A nanobody against the transcriptional regulator BetI

The starting design was a 115-residue nanobody that met the HTH-type transcriptional regulator BetI with both its framework and its CDR loops. All structures and binding effects here are computed estimates, still to be confirmed by experiment. Residues are numbered sequentially along each chain, not by an antibody scheme.

Target sequence: MTRSIRDPSARQRIITAGARAVAAHGVHAASVRVIAAEAGVSTGFITHYFTDKDELMEAVLEATNRQAAARVLRAARRDGTALERLGRAVDVMLPTDPLRRQEWQVWVAAWGEASKGDRLSDGYRAGWTGLRDIFAGLLAEAQRAGELDPAVDIEHRADRLVTLLAGIGLLAGVERPGRVRSAAERMLAEELAWLGELQPAR

Starting nanobody: QVQLQESGGGLVQPGGSLRLSCAASGSDFRRLAMGWYRQPPGKQREWVATITRRGITTYADSVKGRFAISRDNAKNTVYLQMNDLKPEDTAVYYCNAMRGIKSSWGQGTQVTVSS

The predicted pose of the binder on its target:
């Protein structure tokens, strides 16, 4: 009777365990059994909340995207110039601590599945489109406030930022910093610095 | 790094005028776009006006026609002339030297418009 009602906190605990399992093992090795062990529950407990592994993986990606978007929006709404806010929005996406690295490991795992055109591909694309739109919005605010030349192609600049960030996140999946990752991080810093050089000419 | 010091704030009656100054030191002032921002009581800092390194000005809609930003490159100083002041203009006013994602801020000067 009372067990027929799904508990939202229990569902979230399974999703959290799923995210850790995917980050540690990849999508294919993160079986329902592995996730159950990570969550400290039975496999039957998981199947009470999710009809199959695909539904669980979609929920993991959606939660990962939602948590990152909320963090980015909080950073973007803080006090400061529009370009300062953009810098903070980019910074909170960097894979610099264990939780940020876990997020990127989930996204890297999803990239492989997205290339196969499956159910995860829509969630992956929505996450990147959302981030790119936040960056473009901040660049537009910078133009309105006279921080950035109105002739600057803000769509292109947003695309450059997202591309560099994705490269850094992908490279963070390689076990330790290397020459290519350091170069990508330097390129991102240079891109942000050059935005300050694109002040209105007239 | 540029260091900024605002001055010229004070108490003024509605309809009055006030001129803020912001002295800059440290970096080549002539290469920087400069801005004024304000923080009304209980609100976040909001953009007021920008002047580019070449002197082109841009204003927030709420102050357009009443405020004028200018710069004197020989004195490394930016000004905000505020006319027809309203109680809504009451805020701490901050000077900003724009340098992309890492700009410099002054400590602010209080402007109070009261009847």
């Amino acid at each position: 009777m009372t067990r027929s009602i799904r508990d939202p906190s229990a569902r979230q605990r399974i999703i959290t365990a799923g995210a850790r399992a995917v980050a540690a093992h990849g999508v294919h090795a993160a079986s329902v059994r592995v996730i159950a062990a990570e969550a400290g529950v039975s496999t039957g407990f998981i199947t009470h909340y999710f009809t199959d592994k695909d539904e669980l993986m979609e929920a993991v990606l959606e939660a990962t995207n939602r948590q990152a978007a909320a963090r980015v929006l909080r950073a973007a709404r803080r006090d400061g110039t529009a370009l300062e806010r953009l810098g903070r929005a980019v910074d909170v996406m960097l894979p610099t601590d264990p939780l940020r690295r876990q997020e990127w490991q989930v996204w890297v795992a999803a990239w492989g599945e997205a290339s196969k055109g499956d159910r995860l591909s829509d969630g992956y694309r929505a996450g990147w489109t959302g981030l790119r739109d936040i960056f473009a919005g901040l660049l537009a605010e910078a133009q309105r406030a006279g921080e950035l030349d109105p002739a600057v192609d803000i769509e292109h600049r947003a695309d450059r930022l997202v591309t560099l960030l994705a490269g850094i996140g992908l490279l963070a999946g390689v076990e330790r910093p290397g020459r290519v990752r350091s170069a990508a991080e330097r390129m991102l810093a240079e891109e942000l610095a050059w935005l300050g050089e694109l002040q209105p000419a007239r | 790094q540029v260091q900024l010091q605002e001055s010229g704030g004070g108490l003024v009656q509605p309809g009055g005028s006030l001129r803020l100054s912001c002295a800059a030191s440290g970096s080549d002032f002539r290469r920087l776009a400069m801005g004024w921002y304000r923080q009304p009581p209980g609100k976040q800092r909001e953009w007021v006006a920008t002047i580019t390194r070449r002197g082109i000005t841009t204003y927030a809609d709420s102050v357009k026609g009443r405020f004028a930003i200018s710069r004197d490159n020989a004195k490394n100083t930016v000004y905000l002339q505020m006319n027809d002041l309203k109680p809504e203009d009451t805020a701490v006013y901050y000077c900003n030297a724009m340098r992309g994602i890492k700009s410099s801020w002054g400590q602010g000067t209080q402007v109070t418009v009261s009847s």

Framework residues Y37, R45 and W105 gripped the target's D79–T81 loop, with R45 forming a salt bridge to D79. Nanobody W105 and S103 hydrogen-bonded to target E84, while I101 of CDR3 lay against the helical residues L83, G87 and L192. Nanobody W47 and T50 hydrogen-bonded to the backbone of target A145, and CDR2 reached along the target's C-terminal tail.

The first candidate, A33→Q in CDR1, was predicted to leave the stability of the complex essentially unchanged. Alanine had made a backbone hydrogen bond to target Q199, whereas glutamine packed against that residue. Nanobody R53 gained a salt bridge to target E197, but contacts with G146, A201 and G87 were lost, so gains and losses may have cancelled. The parent sequence was kept.

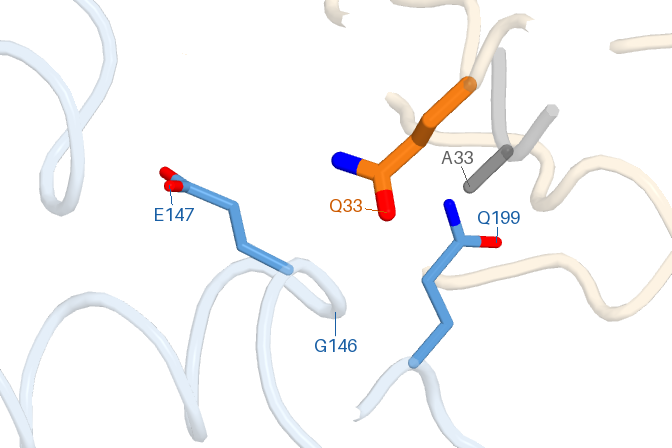
A33→Q beside target G146, E147 and Q199, with the old side chain in gray, the new one in orange and target residues in blue. In every panel, a dashed line is a polar contact in that particular model; the description keeps to bonds found in a majority of the models.

Combining A33→Y with the CDR3 edits R99→Q and I101→T was predicted to destabilize the complex severely. No reliable pose emerged. Threonine is smaller and more polar than isoleucine and may have covered the target's L83 and L192 poorly, but the edits were not tested separately.

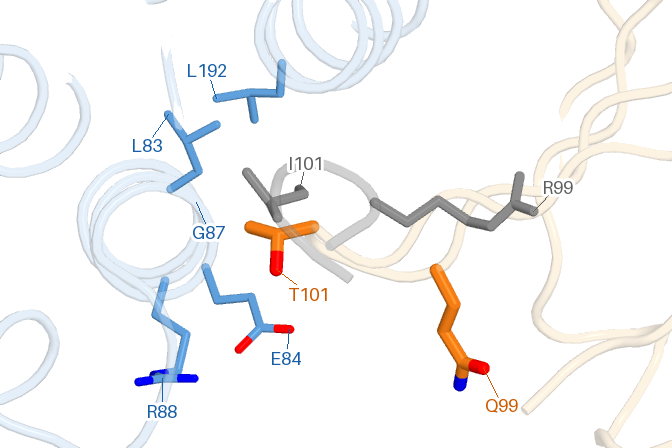
I101→T and R99→Q with target L83, E84, G87 and L192.

The next candidate joined L32→Y and A33→V in CDR1 to M98→Q in CDR3, and was predicted to stabilize the complex. Methionine had packed on target E147 and bonded through its backbone to Q199. Glutamine instead packed against T81 and hydrogen-bonded to it, an amide being a natural partner for threonine. Y32 made no lasting contact, V33 grazed target G146, and nanobody R99 gained a salt bridge to E197. The edits could not be credited individually, and all were carried into the new parent sequence.

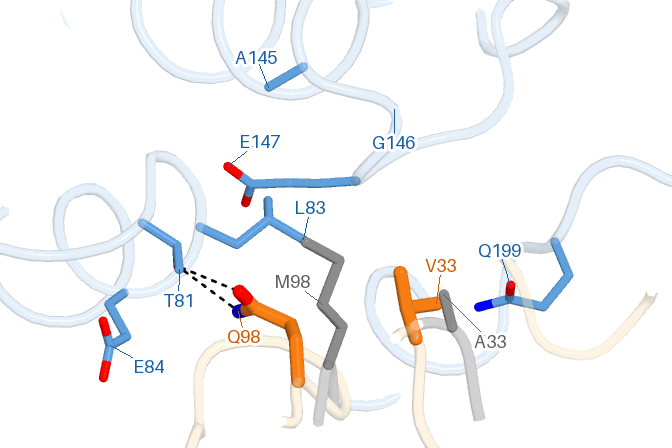
M98→Q and A33→V with target T81, G146, E147 and Q199.

A large destabilization was predicted for R31→K and V33→A in CDR1 together with Q98→I. Isoleucine, whose side chain cannot hydrogen-bond, left target T81 and packed on E147, while K31 and A33 only brushed Q199. Nanobody S103 now bonded to target E84 through its backbone instead. Losing the T81 bond may have mattered, though the other edits could equally have been responsible.

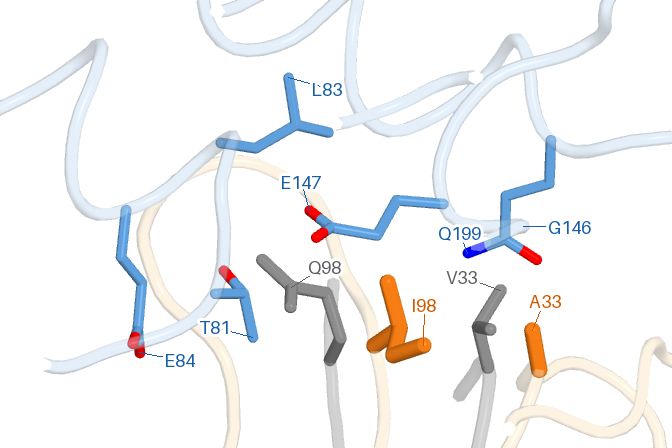
Q98→I and V33→A with target T81, G146, E147 and Q199.

V33→F, T58→S in CDR2 and S103→I in CDR3 were together predicted to destabilize the complex greatly, and no dependable pose was found. Isoleucine removed the hydroxyl that had bonded to target E84, and phenylalanine added bulk near G146. Either could have hurt, as could trimming T58, which had lightly touched target R144 and G146.

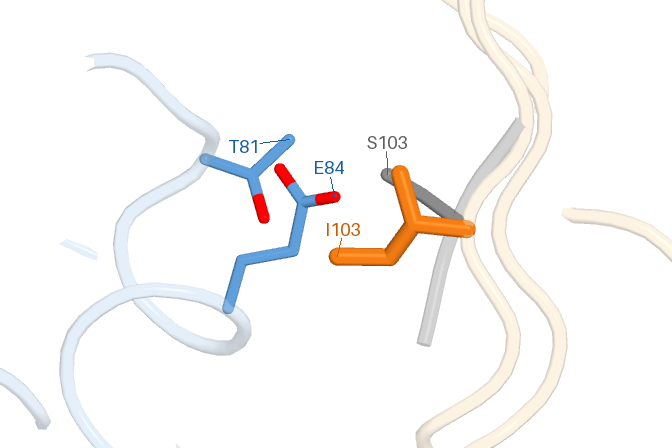
S103→I laid onto the parent's pose, with target T81 and E84.

For V33→T, T52→Y in CDR2 and Q98→K, the prediction was again a strongly destabilized complex without a credible pose. Lysine replaced the amide that had paired with target T81 by a longer, charged chain. The other edits put a hydroxyl and a large ring where small side chains had skimmed G146. Their separate effects remained unknown.

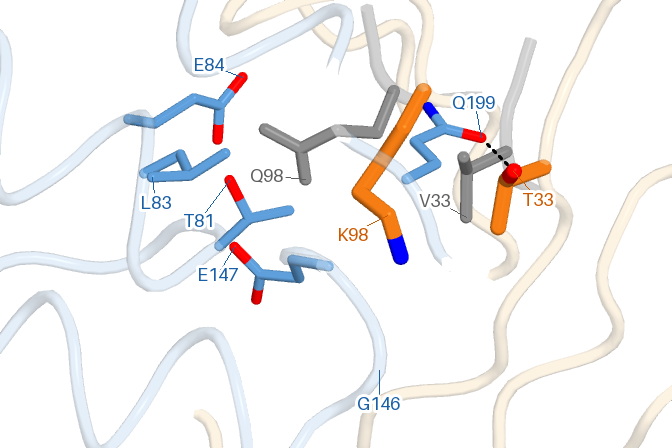
Q98→K and V33→T with target T81, L83, G146 and E147.

A candidate carrying T52→M and R54→W in CDR2, along with R99→N, was predicted to destabilize the complex heavily. Its pose was unresolved. Asparagine could not keep arginine's salt bridge to target E197, and both CDR2 edits introduced large hydrophobic groups where there had been little or no contact. Any of these might have contributed.

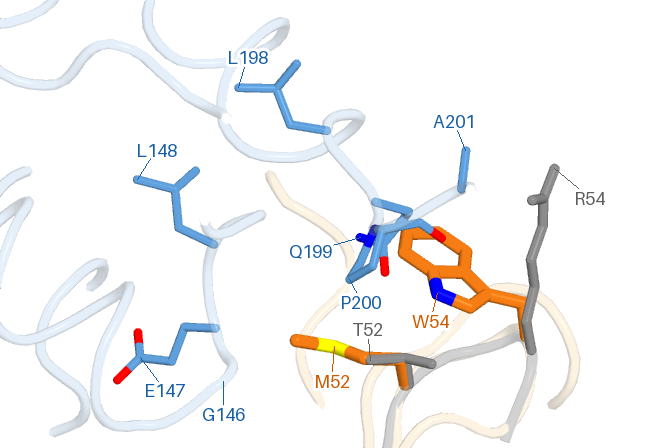
R54→W and T52→M laid onto the parent's pose, with target G146, E147, Q199 and P200.

On its own, V33→A was predicted to destabilize the complex sharply. Valine had only grazed target G146, and alanine made no consistent contact, a difference too small to explain the result. Valine's branched side chain may have supported the neighbouring loops in this parent sequence. The edit could also have accounted for the earlier loss with R31→K and Q98→I.

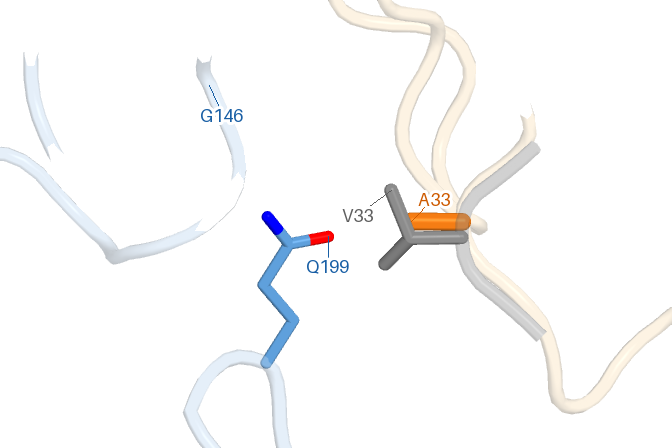
V33→A with target G146 and Q199.

R53→S in CDR2 was predicted to make little difference to stability. Arginine had been only marginally in touch with target E197, so serine gave up little by losing it. Nanobody T58 picked up packing on G146, and the parent sequence stayed as it was.

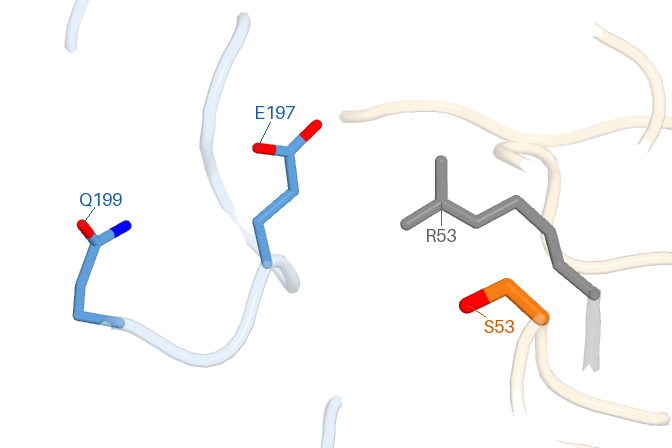
R53→S with target E197 and Q199.

Another single edit in CDR2, T50→G, was predicted to destabilize the complex profoundly, leaving no trustworthy pose. Threonine had hydrogen-bonded to the backbone of target A145 and packed on G146, where the lack of a side chain lets a partner come close. Glycine offers no hydroxyl or methyl group and loosens the backbone, so the edit probably removed an anchor.

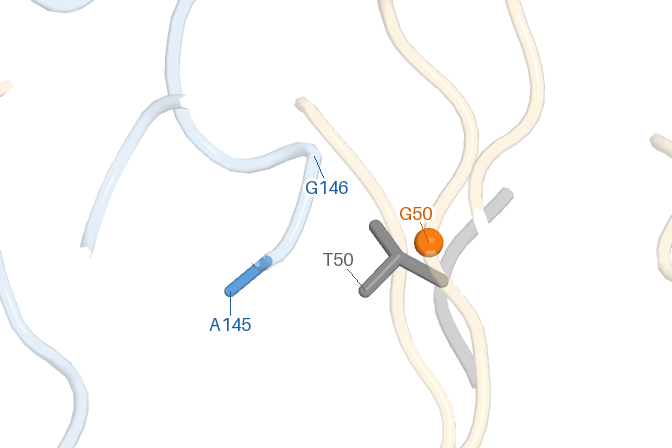
T50→G with target A145 and G146.

The complex was predicted to be stabilized by T52→N, also in CDR2. Asparagine touched target G146 as lightly as threonine had, and nanobody T58 gained packing on G146. That same gain had brought no benefit with R53→S, so the contacts did not explain the improvement. A small amide may have suited the shape of the loop. This candidate became the parent sequence.

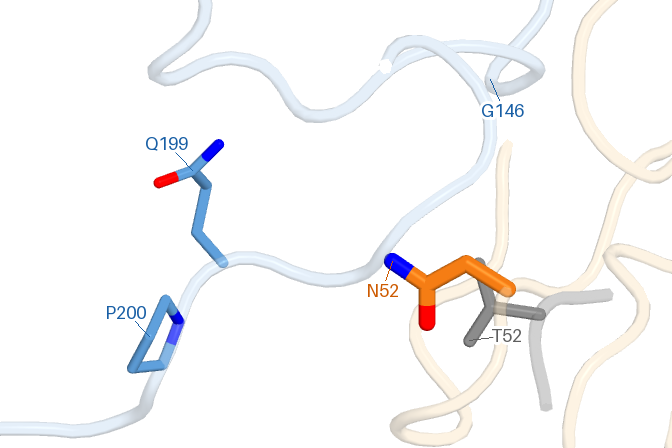
T52→N with target G146, Q199 and P200.

Rewriting CDR3 with Q98→E, R99→W and G100→N was predicted to destabilize the complex drastically, and no pose could be assigned with confidence. Q98 had bonded to target T81 and packed on L83, and glutamate brought negative charge to an already acidic region. R99 and G100 had skirted the target's L192–E197 stretch, where bulkier residues might not have fitted. No single cause could be picked out.

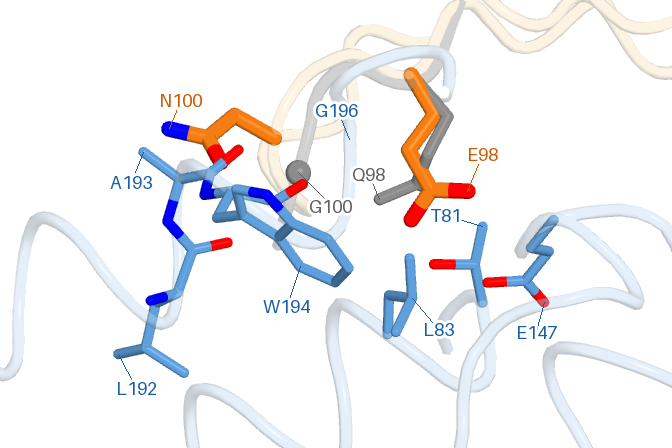
G100→N and Q98→E laid onto the parent's pose, with target T81, L83, E147, L192 and G196.

N96→D, at the base of CDR3, was predicted to destabilize the complex markedly. Asparagine had made only glancing contact with target T81, yet aspartate yielded no reliable pose. Since the two are nearly the same size, the likely cause was chemical: a carboxylate may have been costly to bury, or repelled by the target's acidic residues around T81.

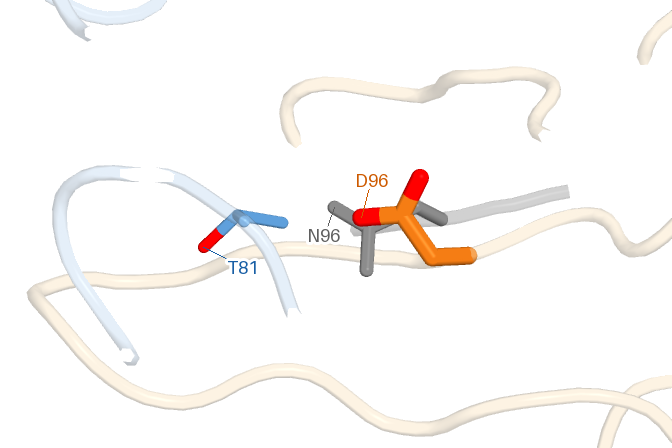
N96→D with target T81.

With G55→D in CDR2, predicted stability stayed about level. Neither residue made lasting contact with the target, which suggests that a negative charge was tolerable away from the interface. The edit was not retained.

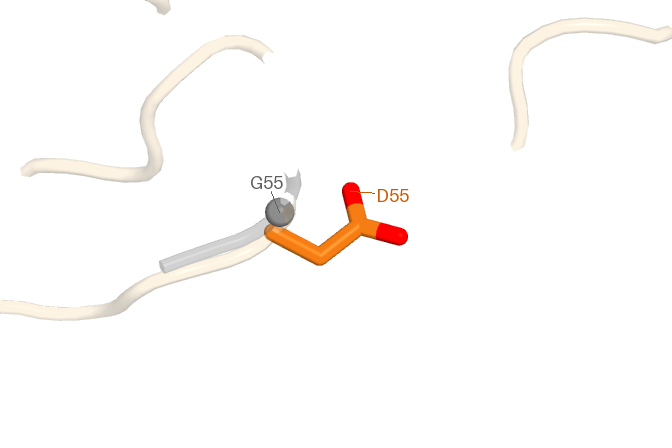
G55→D, with no target residue close enough to be drawn.

R31→L in CDR1 was predicted to have no appreciable effect on the complex. In this parent sequence arginine formed a salt bridge to target E197, and leucine lost contact altogether. The bridge apparently added little, as is common for ion pairs exposed to water. Arginine was kept.

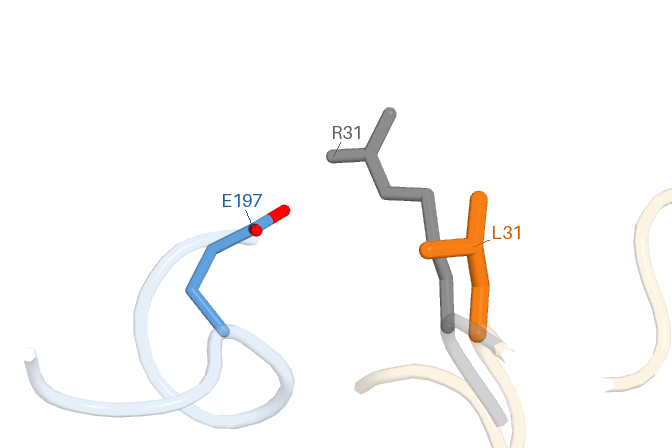
R31→L with target E197.

The best design overall was the T52→N candidate, which also carried L32→Y, A33→V and M98→Q. It was predicted to form a far more stable complex than the starting design, although its modelled interface was only moderately certain.

Final nanobody: QVQLQESGGGLVQPGGSLRLSCAASGSDFRRYVMGWYRQPPGKQREWVATINRRGITTYADSVKGRFAISRDNAKNTVYLQMNDLKPEDTAVYYCNAQRGIKSSWGQGTQVTVSS

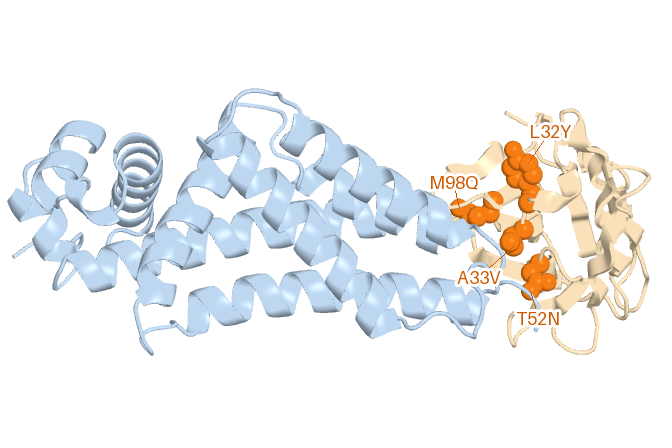
The final complex, with the target in pale blue, the nanobody in pale orange and side chains that differ from the start as orange spheres.

The predictions favor a binder that holds neighbouring patches of BetI together. At the target's D79–E84 segment, the best design used aromatic packing from Y37 and W105, a positive charge from R45, and neutral hydrogen-bonding groups from Q98, S103 and W105. Hydrophobic I101 covered target L83, G87 and L192. At target A145 and G146, W47 and T50 bonded to the backbone while T58 packed alongside. Of these nanobody positions, only T50 was tested alone, and it appeared to need its side chain.

At the margins of the interface, the predictions favor valine over alanine at nanobody position 33, asparagine over threonine at 52, and neutral asparagine over aspartate at 96. R31 and R53 both paired with target E197 in the final model, but each had been replaced at little predicted cost, R53 before its bridge formed. The predictions argue against negative charge near target T81 and against stripping the side chains beside G146. Bulky residues at nanobody positions 33 and 52 and replacements of Q98 also fared poorly, though only in combination with other edits.